# Changing a minibinder against a DUF559 protein

The target is a DUF559 domain-containing protein from Microbacterium, possibly just one domain of it.

Target sequence: MSLGDDPGASTCVDIVVALAHAVLCQNARAAVASIDSALNLGLITLDQIGSVFDLLPAKYRVLVPLIDGRAQAGSETIVRLMVRSLGHACELQVHFDGVGFVDMVVDGWLVIECDSKKFHSEWAQQMKDYRRDLALAKQGCVVLRLVAEDILYRPEDVLAALRGVLSRRRG

The starting binder has 75 residues: DEEVLVFRARLSKFPKKLVEKAVASLRGKGIGATLDKNGEVSVFVPKSSSEVKKERSRFLVIHKIIRLYAAARRR

In silico complex, binder last:
Amino acid sequence: MSLGDDPGASTCVDIVVALAHAVLCQNARAAVASIDSALNLGLITLDQIGSVFDLLPAKYRVLVPLIDGRAQAGSETIVRLMVRSLGHACELQVHFDGVGFVDMVVDGWLVIECDSKKFHSEWAQQMKDYRRDLALAKQGCVVLRLVAEDILYRPEDVLAALRGVLSRRRG
Amino acid sequence: DEEVLVFRARLSKFPKKLVEKAVASLRGKGIGATLDKNGEVSVFVPKSSSEVKKERSRFLVIHKIIRLYAAARRR
């Protein structure tokens, strides 16, 4: 499977064509993740999403409502769509006083952090994460940390963990 | 073990150094990526690989390509 040509003078394949091809060769969650990443990186605008799906069979338009460019990593999109499939509300890039921004909050209490965004090899950075989790716990939030390897290779395990945590709803 | 092609793209329109770095990164993660003299990247997996592994391989290379667009634009 190959990406489309650019027969003109330009040396770069058009991003709209490349994204249409990415949708054709991936499952639904991965396709949405690719488009979310392109939006987040500023490679396309919301108006250009229509142009991507104009190159595709009409059946793919069911993906358009699922797109959200606030996701900073593809694994965040995949987890968001898993949470959505379980029937739960998910807020992205949520600010907490004394903490900063977290990747997502489910039902107002479950904070999900997708560690593929960060590369922490130093103890000082690990201590910041521990203190951040403690601050969130003081506000009634529980943190679930997921790694990209599990999200991509063991999606059924991640989905089962989400189902387990969310079935124990407080109150 | 026999391998199958799961992804192919011609990336000759990007700076060669960026493409080489992306291919090396994929190979460092155990992805069977190759680059030919014409700037074509091919990704192979063992024929016995699960569908999840094939999907992961495609996702990782497509993600690298998306990041190539961002890197090339910043140059």
């Amino acid at each position: 499977m190959s990406l489309g040509d650019d027969p003109g003078a330009s040396t770069c394949v058009d991003i709209v064509v490349a994204l249409a091809h990415a949708v054709l060769c991936q499952n639904a969650r991965a396709a949405v993740a690719s488009i979310d990443s392109a939006l987040n990186l500023g490679l396309i605008t919301l108006d250009q999403i229509g142009s991507v799906f104009d190159l595709l069979p009409a059946k793919y338009r069911v993906l358009v409502p699922l797109i959200d460019g606030r996701a900073q990593a593809g694994s965040e999109t995949i987890v968001r769509l898993m949470v959505r499939s379980l029937g739960h509300a998910c807020e992205l890039q949520v600010h907490f006083d004394g903490v900063g921004f977290v990747d997502m909050v489910v039902d107002g209490w479950l904070v999900i952090e997708c560690d593929s965004k960060k590369f922490h090899s130093e103890w000082a950075q690990q201590m910041k994460d521990y203190r951040r989790d403690l601050a969130l716990a003081k506000q009634g939030c529980v943190v679930l940390r997921l790694v990209a390897e599990d999200i991509l290779y063991r999606p059924e395990d991640v989905l089962a963990a989400l189902r387990g945590v969310l079935s124990r709803r407080r109150g | 073990d026999e391998e199958v092609l799961v992804f192919r793209a011609r990336l000759s329109k990007f700076p060669k150094k960026l493409v080489e770095k992306a291919v090396a990164s994929l190979r460092g993660k155990g992805i069977g990526a190759t680059l030919d003299k014409n700037g074509e990247v091919s990704v192979f997996v063992p024929k016995s690989s699960s569908e999840v592994k094939k999907e992961r391989s495609r996702f990782l290379v497509i993600h690298k390509i998306i990041r190539l667009y961002a890197a090339a634009r910043r140059r």

The site spans the target's helices and loops from roughly Asp14 to Leu43, plus a patch around Leu152 and Tyr153. All structures and effects here come from a prediction model, and real binding may differ. Each mutant is compared with the baseline, the best design so far. Changed residues always belong to the binder.

## Alanine in place of Ile62

Q: What does a smaller side chain do here, in the binder's second helix?

A: Predicted binding is much weaker. Ile62 rests against the target's Ala22 and Gln26, whereas the mutant has no reliable bound position. Alanine's methyl group probably leaves that space underfilled.

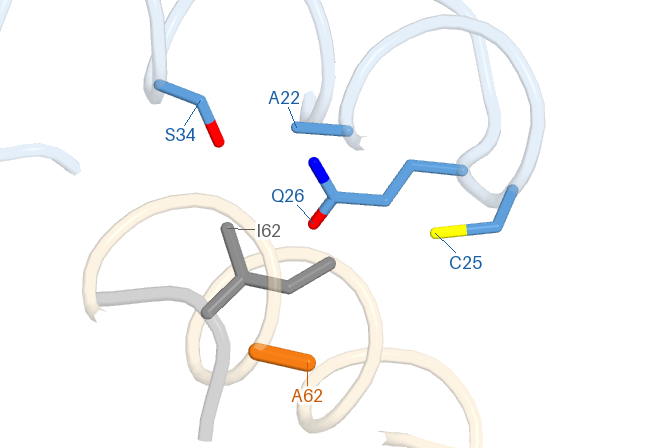
Alanine in place of Ile62 (old side chain gray, new orange), overlaid on the earlier pose near target Ala22 and Gln26 (blue). Dashes in these pictures mark polar contacts in a single prediction; only those that persist from model to model count as bonds in the text.

## Histidine in place of Glu55

Q: How does a ring compare with an acid earlier in that helix?

A: The change is expected to hurt badly. Glu55 hydrogen-bonds to the target's Asn27, and the model cannot place the mutant with confidence. Histidine may lack the reach or geometry for that bond.

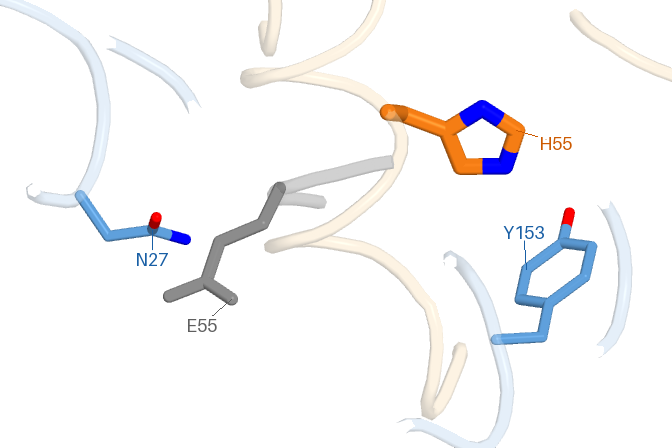
Histidine in place of Glu55, overlaid on the earlier pose near target Asn27 and Tyr153.

## Histidine in place of Arg58

Q: What does histidine do one turn further along?

A: This mutant is expected to be a far weaker binder. Arg58 only grazes the target's Cys25 and Gln26, yet the mutant's placement becomes uncertain. Such light contact does not explain the loss.

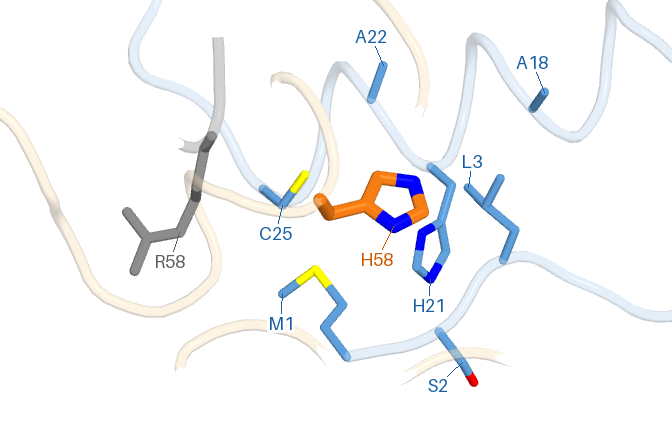
Histidine in place of Arg58, overlaid on the earlier pose near target His21, Ala22 and Cys25.

## Serine in place of Phe14

Q: What follows from a small polar residue in this binder loop?

A: It is predicted to weaken binding greatly. Phe14 has no consistent contact with the target, but the mutant lacks a dependable binding arrangement. Perhaps the ring supports the binder's own fold.

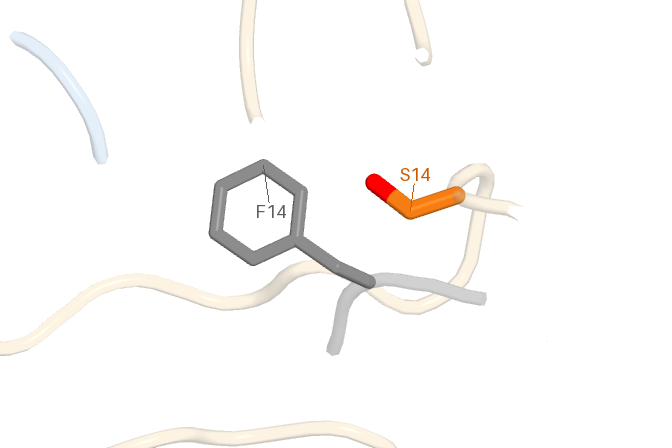
Serine in place of Phe14, with no target residue close enough to draw.

## Isoleucine in place of Arg58

Q: How does a branched, nonpolar residue fare at this helical position?

A: Predicted binding is about the same, and the baseline keeps arginine. Isoleucine brushes the target's Cys25 and Gln26 just as arginine does. The positive charge therefore seems dispensable, and histidine's trouble may lie in its ring.

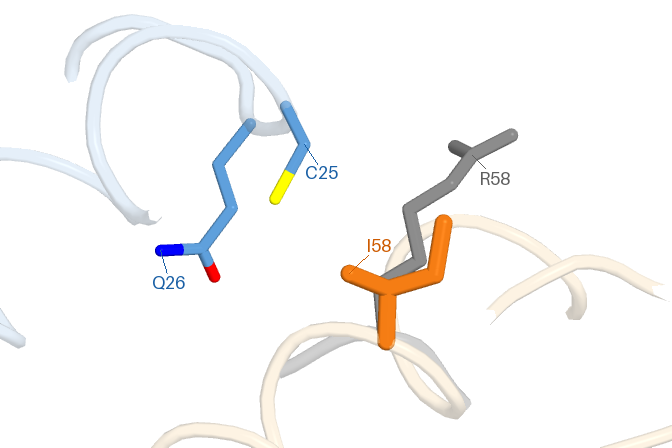
Isoleucine in place of Arg58, beside target Cys25 and Gln26.

## Glutamate in place of His63

Q: What does an acid do midway along the second helix?

A: It is expected to help, and this mutant becomes the baseline. His63 hardly reaches the target's Ser37, while Glu63 hydrogen-bonds to it. A carboxylate is a good acceptor for a serine hydroxyl, which plausibly explains the gain.

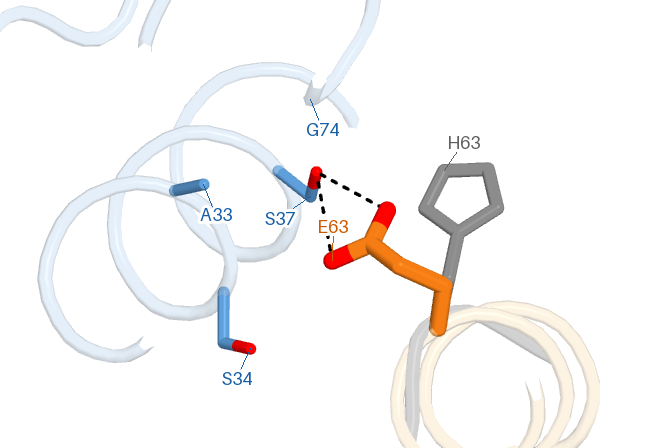
Glutamate in place of His63, near target Ser34 and Ser37.

## Glutamine in place of Tyr69

Q: What happens when an amide replaces this ring late in the helix?

A: Predicted binding is far weaker. Tyr69 lies against the target's Ile15, Ala18 and Leu43, and the mutant finds no convincing placement. Glutamine is probably too slender and polar to cover this hydrophobic patch.

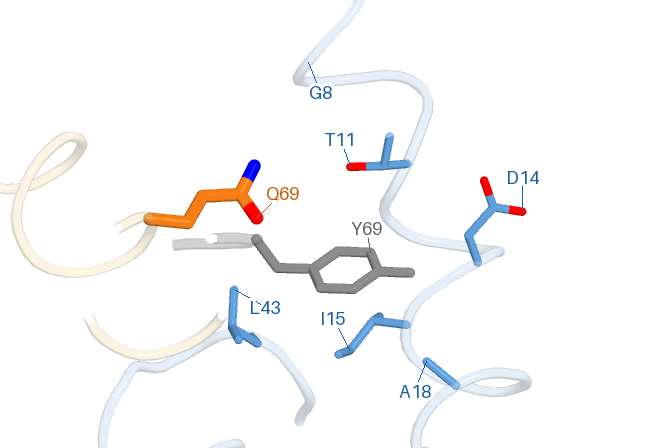
Glutamine in place of Tyr69, overlaid on the earlier pose near target Ile15, Ala18 and Leu43.

## Isoleucine in place of Ala70

Q: What does extra bulk do at the next helical position?

A: The change is predicted to weaken binding severely. Ala70 nestles against the target's Leu41 and Leu43; with isoleucine, the complex is uncertain. The leucines suit a nonpolar partner, but apparently leave little room.

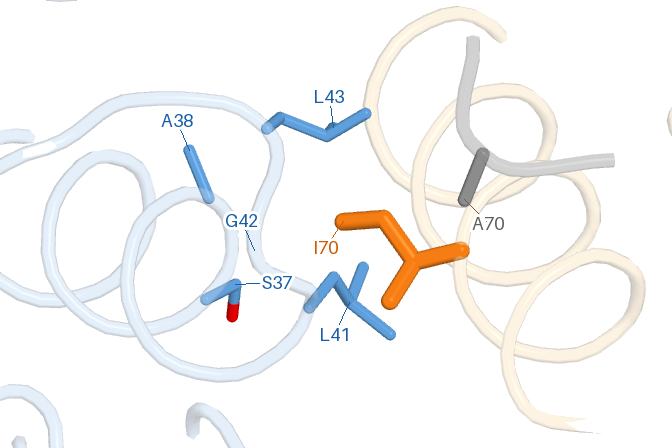
Isoleucine in place of Ala70, overlaid on the earlier pose near target Leu41 and Leu43.

## Glutamate in place of Phe59

Q: How does a charge compare with this mid-helix ring?

A: The mutant is expected to be a much weaker binder. Phe59 sits among the target's Ala30, Ala33, Gly74 and Leu152, while the mutant cannot be placed reliably. Burying a carboxylate in this nonpolar hollow would probably be costly.

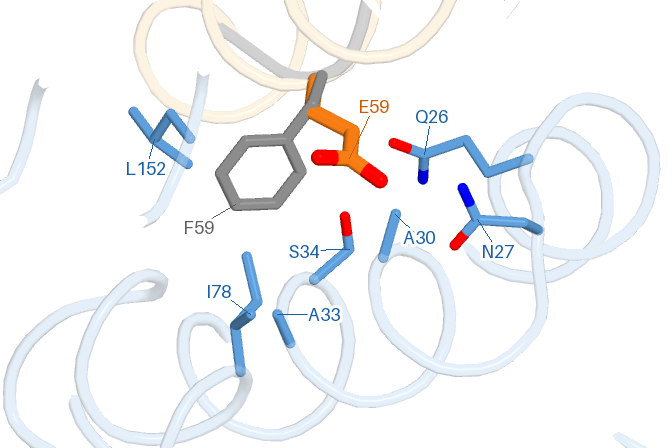
Glutamate in place of Phe59, overlaid on the earlier pose near target Ala30, Ala33 and Leu152.

## Glutamate in place of Ala70

Q: What does a flexible acid do at this helical position?

A: It is expected to hurt greatly. Alanine's fit against the target's Leu41 and Leu43 gives way to an uncertain complex. Crowding would explain both this result and isoleucine's, with charge perhaps an added burden.

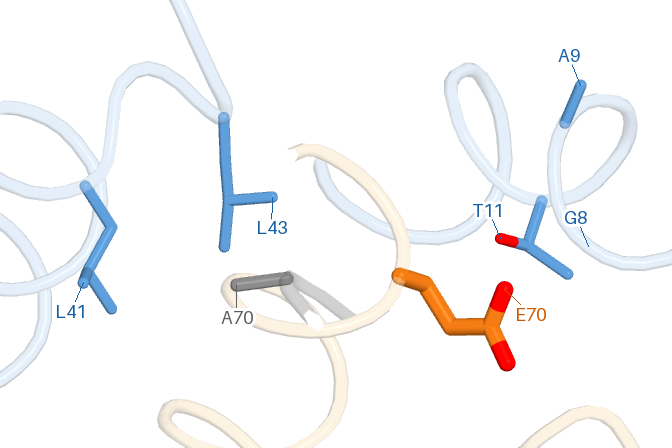
Glutamate in place of Ala70, overlaid on the earlier pose near target Leu41 and Leu43.

## Glutamate in place of Tyr69

Q: How does the same acid fare one residue earlier?

A: Predicted binding is weaker, though less drastically than with glutamine. Glu69 still touches the target's Leu43 but loses Ile15 and Ala18, and the binder's Ile66 loses target Leu19 and Ala38.

The binder's Arg73 moves its backbone-directed hydrogen bond from target Gly42 to Leu43, which it also leans on, and Arg58 gains one to the backbone of target Cys25. These apparently cannot offset the lost nonpolar packing. Why glutamine fares worse is unclear.

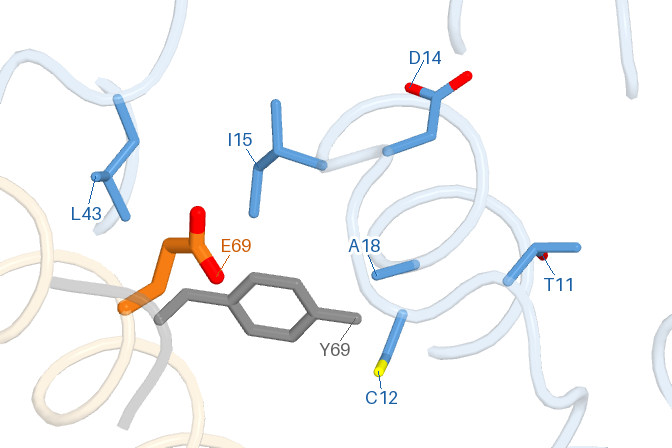
Glutamate in place of Tyr69, near target Ile15, Ala18 and Leu43.

## Asparagine in place of Arg56

Q: What does a short amide do early in the second helix?

A: The change is predicted to strengthen binding, and joins Glu63 in the baseline. Like arginine, Asn56 rests on the target's Leu152 and Tyr153, but it adds a hydrogen bond to the Leu152 backbone. That bond may outweigh the contact lost between the binder's Val52 and target Pro155.

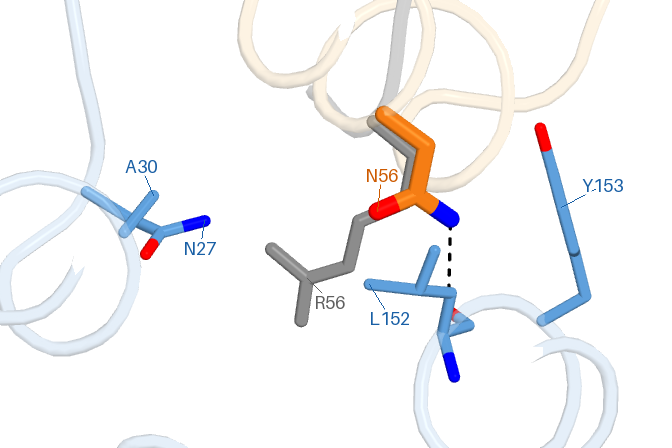
Asparagine in place of Arg56, beside target Leu152 and Tyr153.

## Aspartate in place of Glu55

Q: What comes of shortening the neighboring acid by one carbon?

A: Predicted binding is much weaker. The binder shifts: Asp55 lies against the target's Tyr153 and Pro155, and the hydrogen bond to target Asn27 now involves backbone. Binder Val52 and Asn56 leave Tyr153, and Asn56 trades its bond to Leu152 for one to Asn27.

New contacts, binder Val4 with target His21 and binder Lys53 with target Gln26, do not appear to compensate. As with histidine, glutamate's reach seems to matter; charge alone is not enough.

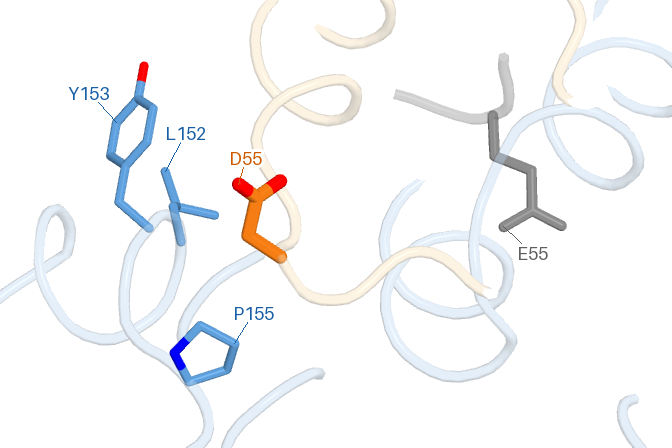
Aspartate in place of Glu55, with the old binder overlaid on the new pose near target Tyr153 and Pro155.

## Isoleucine in place of Val52

Q: What does another carbon do near the start of this helix?

A: Predicted binding is essentially unchanged, so valine stays. Val52 touches the target's Tyr153, and isoleucine also reaches Pro155. The extra contact seems to count for little.

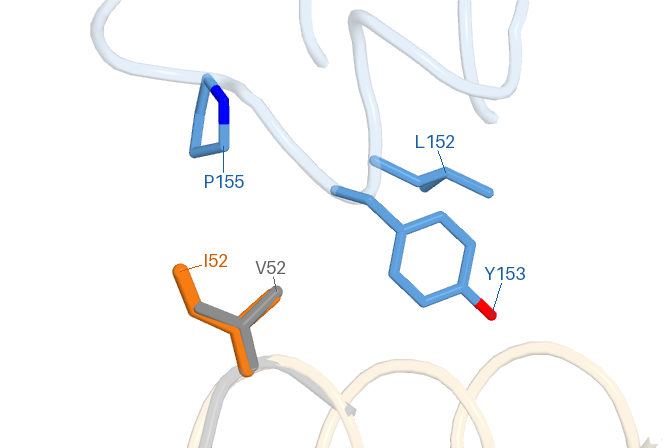
Isoleucine in place of Val52, beside target Tyr153 and Pro155.

## Isoleucine in place of Phe7

Q: How does a branched chain compare with a ring in the binder's first strand?

A: The change is expected to hurt severely. In the baseline, Phe7 lies against the target's Leu3, and the mutant has no trustworthy placement. Both residues are hydrophobic, so ring size or shape probably matters, at the interface or within the binder.

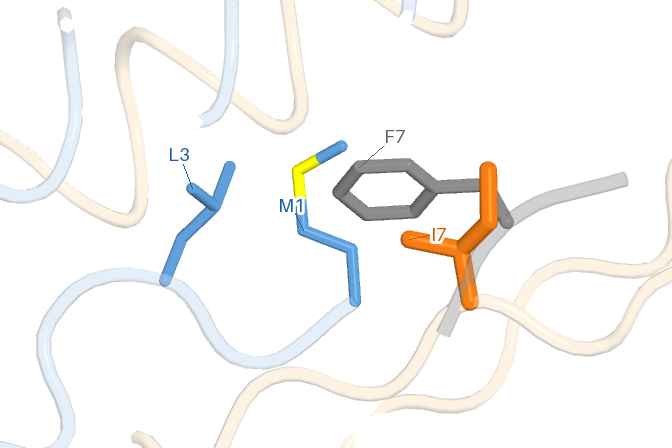
Isoleucine in place of Phe7, overlaid on the earlier pose near target Met1 and Leu3.

## Histidine in place of Arg67

Q: What does histidine do in this later part of the second helix?

A: Predicted binding is similar, and arginine stays. Arg67 skims the target's Leu41 and Gln72, whereas His67 settles against Leu41. The closer contact brings no evident gain.

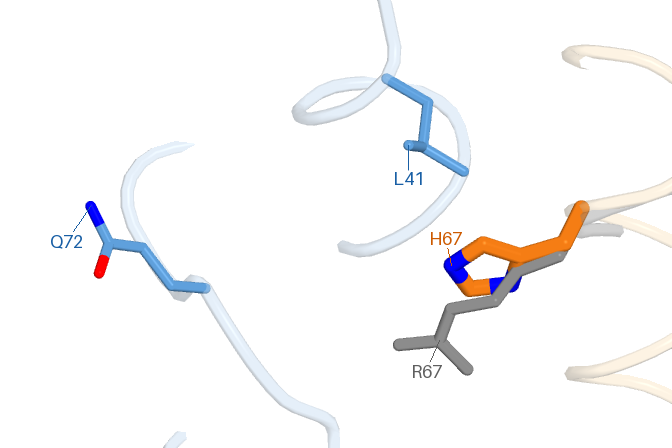
Histidine in place of Arg67, near target Leu41 and Gln72.

## What this target wants from a binder

The best design carries glutamate in place of His63 and asparagine in place of Arg56. It is expected to be a stronger binder than the starting design, and its interface is modelled with confidence.

Final sequence: DEEVLVFRARLSKFPKKLVEKAVASLRGKGIGATLDKNGEVSVFVPKSSSEVKKENSRFLVIEKIIRLYAAARRR

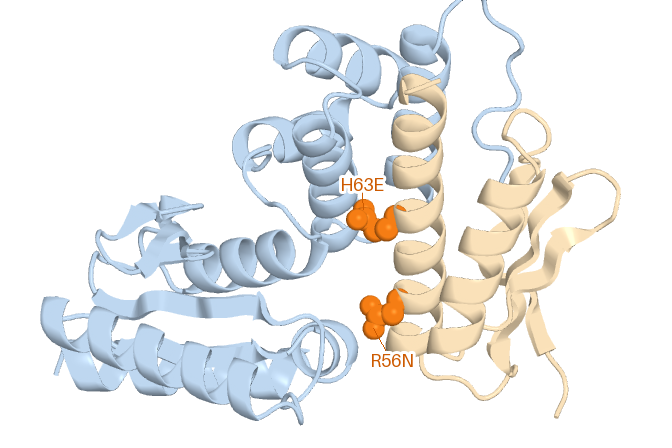
The final complex, with the target pale blue, the binder pale orange and side chains that differ from the start as orange spheres.

The predictions favor a helix with a well-fitted nonpolar face. Binder Phe59 fills the hollow by target Ala30 and Leu152, Ile62 covers Ala22, and Tyr69 covers Ile15, Ala18 and Leu43. Binder Ile66, never varied, lies between target Leu19 and Ala38, while Ala70 is best kept small beside Leu41 and Leu43.

Around that face, they favor polar groups with suitable reach: binder Glu55 for target Asn27, Asn56 for the Leu152 backbone and Glu63 for Ser37. Binder positions 52, 58 and 67 allow some latitude, although histidine at 58 is disfavored. Predicted binding suffers from shrinking Ile62, enlarging Ala70, shortening Glu55, making position 59 or 69 polar, or removing the binder's rings at Phe7 and Phe14.